Student: What is the target, and how does the starting design sit on it?

The target is the regulatory protein GemA from a Hyphomicrobiales bacterium, possibly just one domain: MARDALLAQIHIAKKEVGMDDDTYRLFLENTTGRTSSKGMSDRMKRSVITAFKDKGWKPSTRKKSAKQRYIPKANDARARMIFGLWTELGKLGGLDKPNRAGLFSFCRRMTKERHAPDGIDNPDWLTENEDFDSIIIPLKRMIERRELEILNK

The starting design is a 90-residue minibinder: MREYVRRELMRLISGVRDPEAQKALRDFVDDYFRDEDEPIDYEELASSLMMLILLLMARNPDLSPETRRQLRNLQRRVKELQRLVRRLMQ

Modelled complex:
């Protein structure tokens, strides 16, 4: 079972880093001497995973926890609003990375002071009004500014 | 058998309408089948693919309910294909 996770982790890491296939092939070859993950020993597979971690890839171990650490669903509407505002701003061309990773990076930055050292990345984990406001208010202002930019063209 | 399994997996993966999830799944299969001389470990293939599906769902909480349903369906079908291959290789 641990072996089966290694190949899956390699491909999750490739996806999350955004590595194209040509770069992936070179990366495998430089790390293991092979151009494919099939036929790699477990040691080689672990070396590839370590190399992804060295490039900044962070394996998550908590996203599918059955145990919820925040309490009430009263904040679900505001979390949905954050996802919607991000999508809208992306449609307007106001984002460099109009995807989930970009949103989580933004949320981390905006909540970092209150939640050192890493902030809160997933809007579904927000619970306090101050944290929601620190994300929603800037997103609304960014949308408004982008709309004015489009109208003034 | 090799060609059949690869084609069947690609057909099943095409049912996942999310482009990023589908690409990750296709990339895994392409990578696994890349070396035509390397024998296929069908247990490793199936187990690794089912784990990849699980990780895609767990690490992407913003996937639509439709996409999550498609991924769960794919996992079930991969398990069915694994069972068929086991029987044919008896």
């Amino acid at each position: 079972m641990a072996r089966d996770a290694l190949l899956a982790q390699i491909h999750i890491a490739k996806k999350e880093v955004g590595m194209d296939d040509d770069t992936y092939r070179l990366f495998l070859e430089n790390t293991t001497g092979r151009t494919s993950s099939k036929g790699m020993s477990d040691r080689m597979k672990r070396s590839v995973i370590t190399a992804f971690k060295d490039k900044g890839w962070k394996p998550s171990t908590r996203k599918k926890s059955a145990k919820q650490r925040y309490i009430p669903k009263a904040n679900d509407a505001r979390a949905r609003m954050i996802f919607g505002l991000w999508t809208e701003l992306g449609k307007l061309g106001g984002l460099d990375k109009p995807n989930r990773a970009g949103l989580f990076s933004f949320c981390r930055r905006m909540t970092k002071e209150r939640h050192a050292p890493d902030g809160i990345d997933n809007p579904d984990w927000l619970t306090e009004n101050e944290d929601f406001d620190s994300i929603i208010i800037p997103l609304k202002r960014m949308i408004e500014r982008r709309e004015l930019e489009i109208l003034n063209k | 058998m090799r060609e059949y399994v690869r084609r069947e997996l690609m057909r099943l993966i095409s049912g996942v309408r999310d482009p990023e999830a589908q690409k990750a799944l296709r990339d895994f299969v392409d990578d696994y089948f890349r070396d035509e001389d390397e024998p296929i470990d069908y247990e490793e293939l199936a187990s690794s693919l089912m784990m990849l599906i699980l990780l895609l769902m767990a690490r992407n909480p913003d996937l639509s309910p439709e996409t999550r349903r498609q991924l769960r369906n794919l996992q079930r079908r991969v398990k069915e294909l694994q069972r068929l291959v086991r029987r044919l290789m008896q």

Tutor: The structures and the effect of every swap are computed, not measured. The binder docks mainly through its second and third helices. On helix 3, Leu52, Leu55 and Leu56 cover a helical patch around the target's Ala8 and Ile12, and Arg59 pairs with the target's Glu16. On helix 2, Asp31 hydrogen-bonds to the target's His11, Tyr24, Ser36 and Ser37 and forms a salt bridge with its Arg25.

Student: What does M51D do?

Tutor: Predicted affinity increases, making this the running best. On binder helix 3, Met51 lies against the target's Ala5 and Ala8; the shorter Asp touches only Ala5, and the pose shifts. Losing a contact doesn't explain a gain, though this spot evidently needs no large hydrophobic side chain.

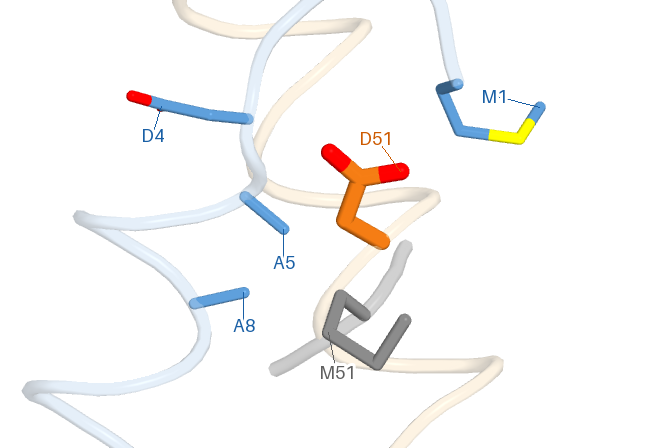
M51D beside the target's Asp4, Ala5 and Ala8, with the old side chain gray, the new one orange and target residues blue. Each close-up shows one of several predicted models, with close polar atoms joined by dashes; the discussion ignores those that don't recur across predictions.

Student: How about D18N with L55I?

Tutor: The pair is computed to be strongly unfavorable, with no reliable placement of the binder. Its Asp18, in a loop, has no steady contact, while Leu55 rests on the target's Ala8, Gln9 and Ile12. Isoleucine branches nearer the backbone and may fit poorly there, but the swaps aren't separated.

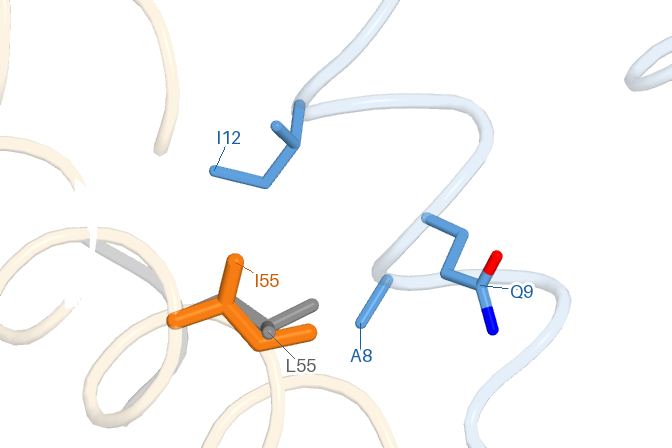
L55I with the target's Ala8, Gln9 and Ile12.

Student: And D31E with L55K?

Tutor: Predicted affinity decreases sharply, and the docking becomes uncertain. Glu keeps the charge of the binder's Asp31 but may overreach its hydrogen-bond partners, while Lys brings a charge to the largely nonpolar patch under Leu55. Either could be responsible.

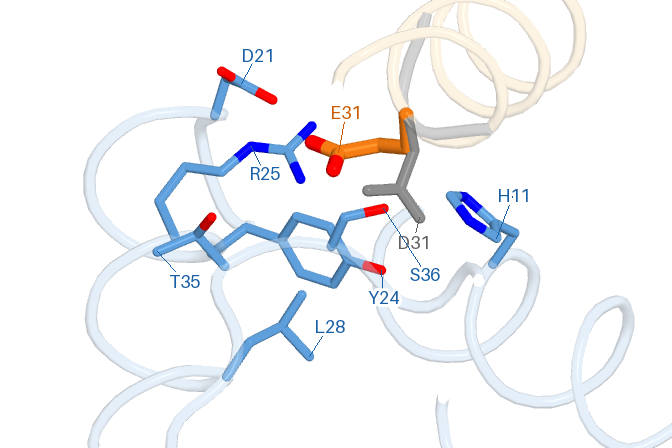
D31E among the target's His11, Tyr24, Arg25 and Ser36.

Student: What happens with S47G and R59E?

Tutor: Together they are computed to be very unfavorable, leaving no dependable pose. The binder's Ser47 only grazes the target's Arg3, but glycine can weaken a helix. Arg59 touches the target's Ile12, bonds to the Lys58 backbone and pairs with Glu16, so reversing its charge plausibly turns attraction into repulsion.

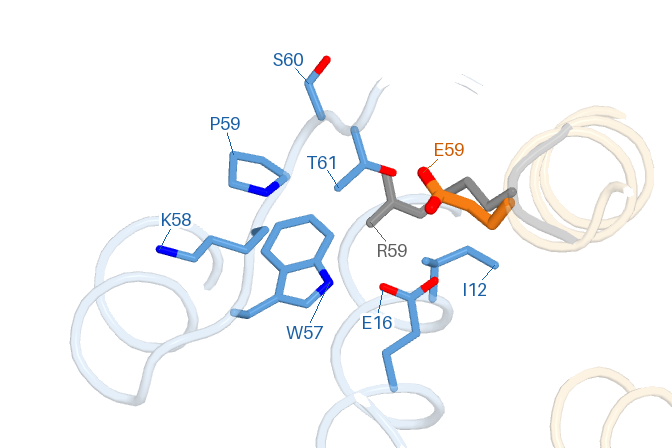
R59E near the target's Ile12, Glu16 and Lys58.

Student: What about D41M alone?

Tutor: There is a large decrease in predicted affinity, and the binder finds no clear position. Its Asp41, in the loop before helix 3, merely brushes the target's Lys38, so contacts explain little. The Asp may stabilize the start of that helix or complement the nearby positive charge.

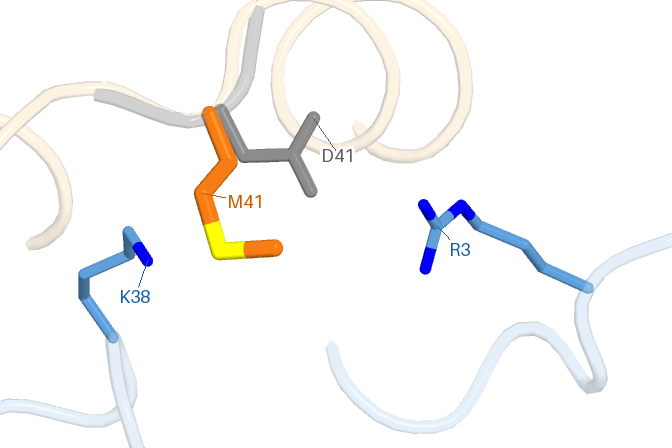
D41M with the target's Arg3 and Lys38.

Student: How do D18Y and A58E fare?

Tutor: They are computed to be favorable, and join Asp51 in the running best. Neither binder position, 18 in a loop or 58 on helix 3, contacts the target steadily before or after. The pose shifts, and the binder's Glu20 loses its salt bridge to the target's Lys15. The contacts don't account for the gain.

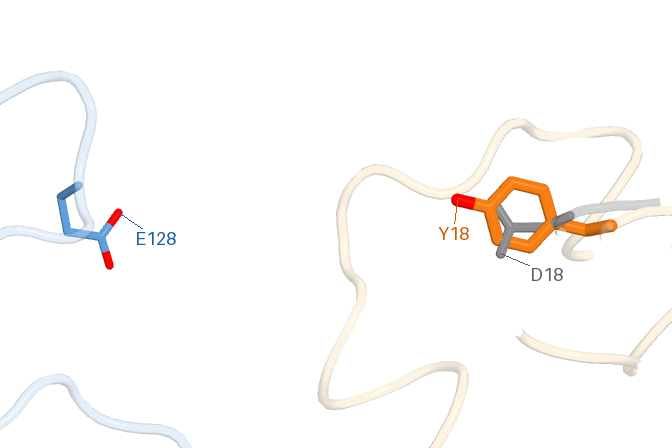
D18Y with the target's Glu128.

Student: What does D51E change?

Tutor: Predicted affinity holds about level, so Asp stays. In the running best, the binder's Asp51 touches the target's Ala5 and now pairs with Arg3. Glu gives up that bridge but reaches Ala8 as the pose shifts. Either acid seems acceptable.

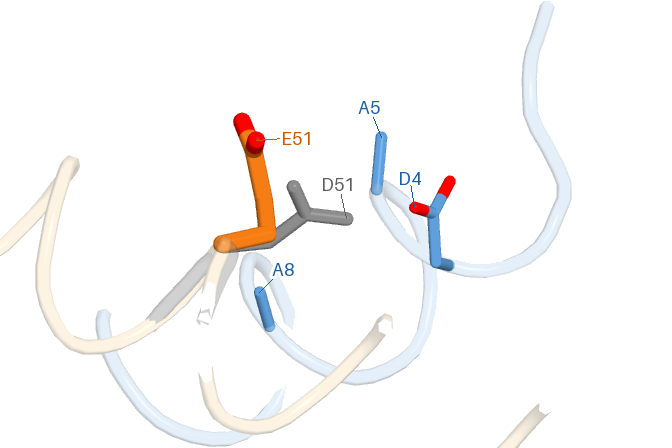
D51E beside the target's Asp4, Ala5 and Ala8.

Student: And L55N?

Tutor: That swap is computed to be highly unfavorable. The binder's Asn55 keeps contact with the target's Ile12 but loses Ala8 and Gln9, and the pose moves. Binder Glu20 regains its bridge to Lys15, which doesn't compensate. As a lone swap, it suggests this patch needs nonpolar cover that a short amide cannot supply.

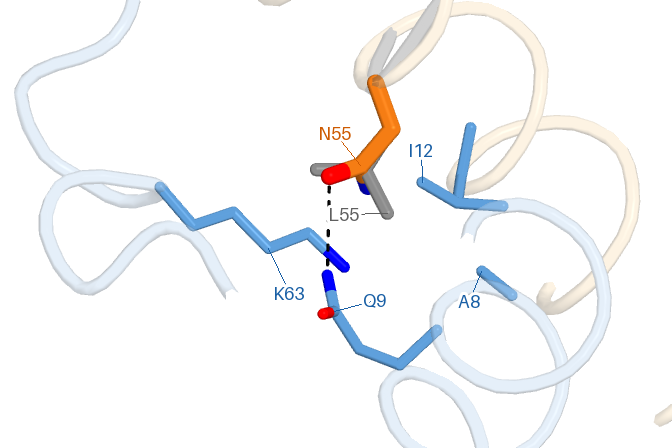
L55N with the target's Ala8, Gln9 and Ile12.

Student: What about A24M with D51T?

Tutor: Predicted affinity decreases steeply. On binder helix 2, Met24 adds the target's Ile12 to alanine's contact with Lys15, while Thr51 trades the Arg3 bridge for contact with Ala8. In the shifted pose, the binder's Asp27 loses its bridge to Lys14, and Asp31 its hydrogen bond to Tyr24. The bulkier Met may push helix 2 out of place, though Thr could contribute too.

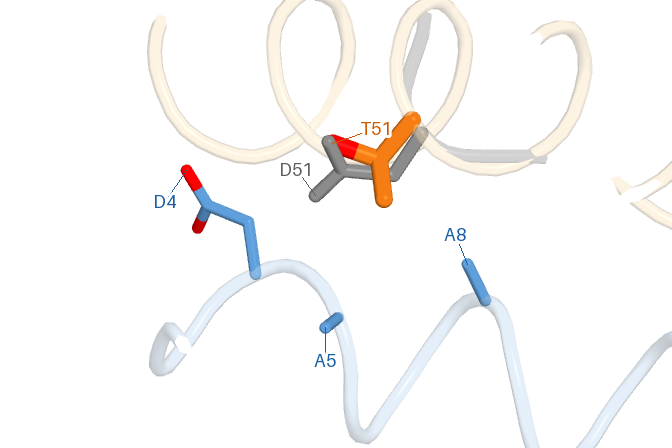
D51T beside the target's Asp4, Ala5 and Ala8.

Student: How do D31H and E44D do?

Tutor: They are computed to be strongly unfavorable, and no trustworthy pose emerges. Histidine puts a bulky, mostly neutral ring where the binder's Asp31 pairs with the target's Arg25. On helix 3, Glu44 touches the target's Leu7 and bridges to Lys38 and Lys45, which a shorter Asp may struggle to reach. Their shares of the loss are unknown.

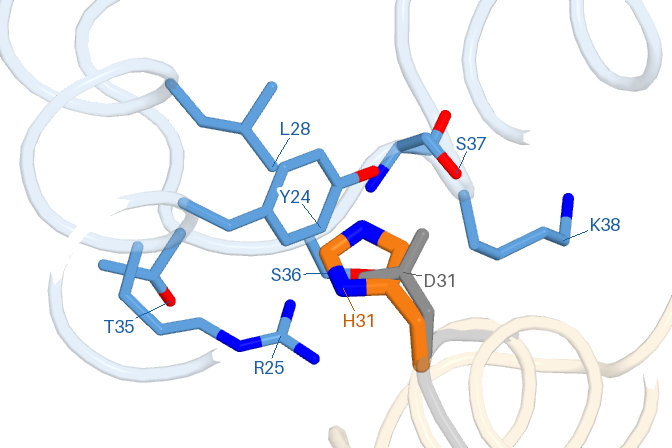
D31H among the target's Tyr24, Arg25, Ser36 and Ser37.

Student: What does L52V do?

Tutor: Predicted affinity decreases. The binder's Leu52 spans the target's Ala8, His11 and Ile12, whereas Val reaches only Ala8. The pose shifts, and binder Asp31 loses Tyr24. Being hydrophobic is apparently not enough here; the side chain also needs length.

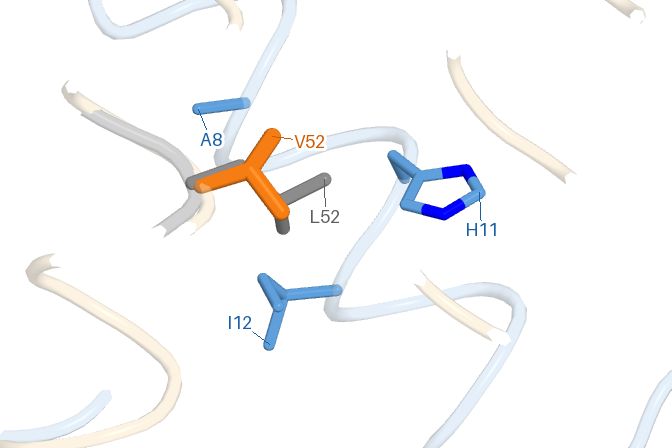
L52V with the target's Ala8, His11 and Ile12.

Student: And E20D with I40P?

Tutor: The pair is computed to be roughly neutral and isn't kept. Before and after, binder position 20 only skims the target's Lys15, and loop position 40 its Lys38. The binder's Pro39 gains a backbone hydrogen bond to Lys38 while Glu44 loses its bridge there, changes that may offset each other.

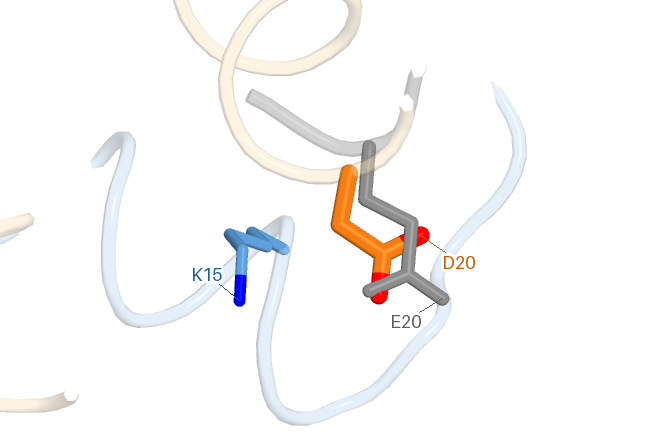
E20D near the target's Lys15.

Student: What happens with L55M?

Tutor: Predicted affinity hardly changes, and Leu stays. The binder's Met55 covers the same target residues, Ala8, Gln9 and Ile12. Set against Asn, this suggests the position wants a nonpolar side chain with enough reach.

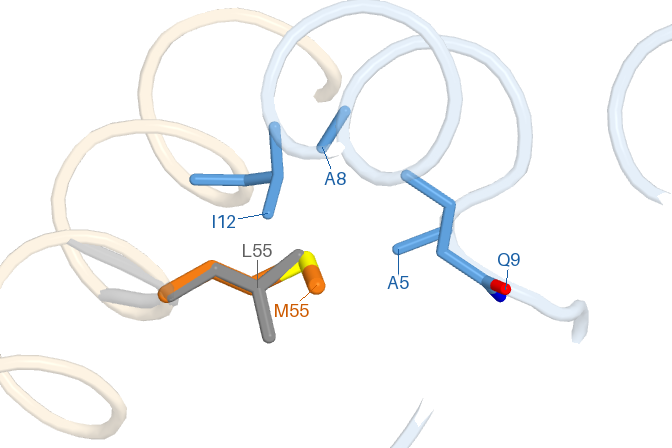
L55M with the target's Ala8, Gln9 and Ile12.

Student: How about F28E?

Tutor: It is computed to be very unfavorable, with no convincing docked arrangement. Phe28, on binder helix 2, lies against the target's His11. Glu removes that aromatic surface and probably puts a charge somewhere too sheltered for it.

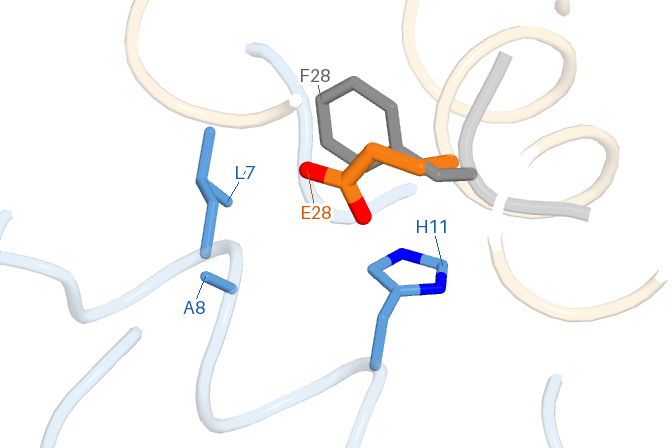
F28E beside the target's Leu7, Ala8 and His11.

Student: What do R34Y and D35H do?

Tutor: Predicted affinity increases greatly, and both enter the running best. On binder helix 2, Arg34 lies against the target's Arg25 and Ser36, placing two positive charges together. Tyr keeps both contacts without that repulsion. In the following loop, His35 hydrogen-bonds to the target's Thr35, where Asp had no steady contact. Either swap or both may drive the gain, which comes despite Asp51 losing its Arg3 bridge as the pose shifts.

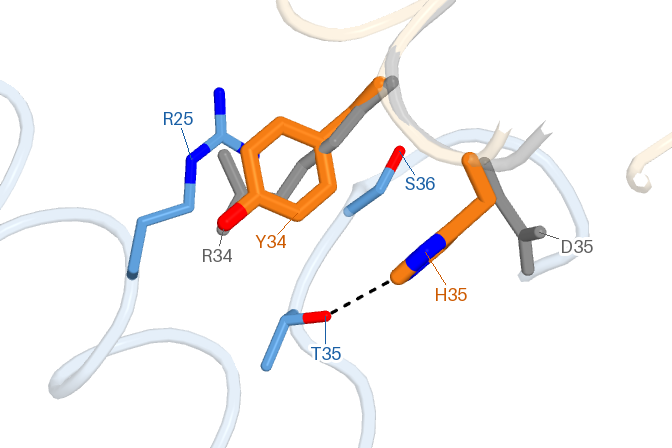
R34Y and D35H with the target's Arg25, Thr35 and Ser36.

Student: What about E43D with R83D?

Tutor: The computed effect is about nil, so neither is carried forward. These binder positions, on helices 3 and 4, have no steady target contact with either side chain, although the pose shifts.

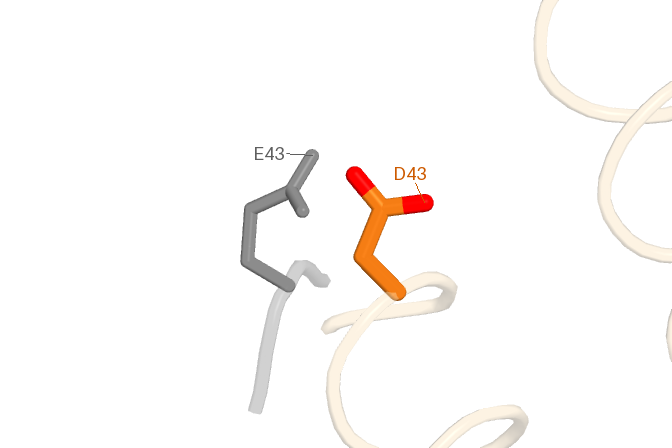
E43D, with no target residue close enough to be drawn.

Student: And R68E with R72E?

Tutor: Predicted affinity stays much the same, and the running best stands. Both are on binder helix 4, where Arg68 just grazes the target's Trp125 and Arg72 has no steady partner. Neither Glu makes a lasting contact. Binder Asp51 recovers its Arg3 bridge in a shifted pose, with no evident net benefit.

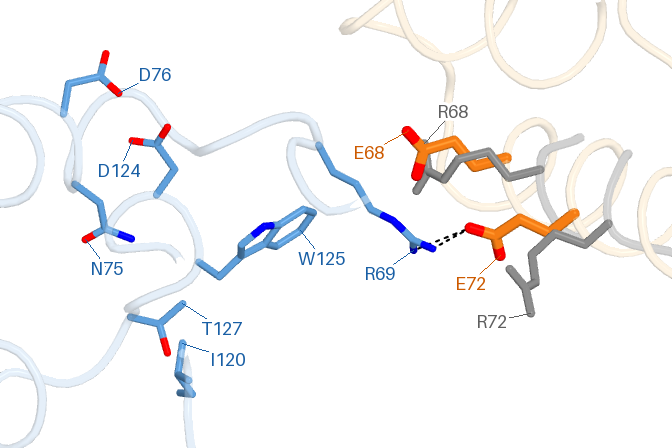
R68E and R72E with target residues including Arg69, Asp124 and Trp125.

Student: Which design is best overall?

Tutor: The one carrying M51D, D18Y, A58E, R34Y and D35H. Its interface is modelled with confidence, and its predicted affinity is far above the start's.

Its sequence is: MREYVRRELMRLISGVRYPEAQKALRDFVDDYFYHEDEPIDYEELASSLMDLILLLMERNPDLSPETRRQLRNLQRRVKELQRLVRRLMQ

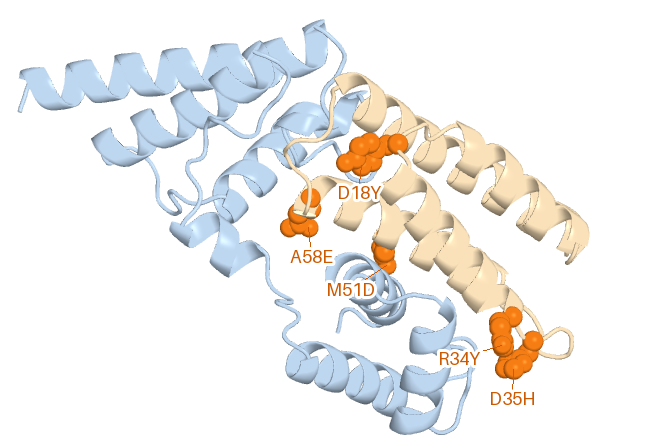
The final complex, with the target pale blue, the binder pale orange and side chains that differ from the start as orange spheres.

Student: So what does this target want from a binder?

Tutor: The predictions favor nonpolar cover over the target's Ala8, His11 and Ile12, supplied by the binder's Phe28, Leu52, and Leu or Met at 55. Around that, they favor keeping the binder's Asp31 in its hydrogen-bond network, Glu44 by the target's Lys38 and Lys45, and Arg59 by its Glu16, though these three change only in paired swaps. The binder's Tyr34 and His35 together suit the target's Arg25, Thr35 and Ser36, and either acid serves at binder position 51.

They argue against shortening the binder's Leu52, putting polar side chains like Glu at 28 or Asn at 55, replacing Asp41 with Met and, more tentatively, setting like charges against the target's Arg25 or Glu16.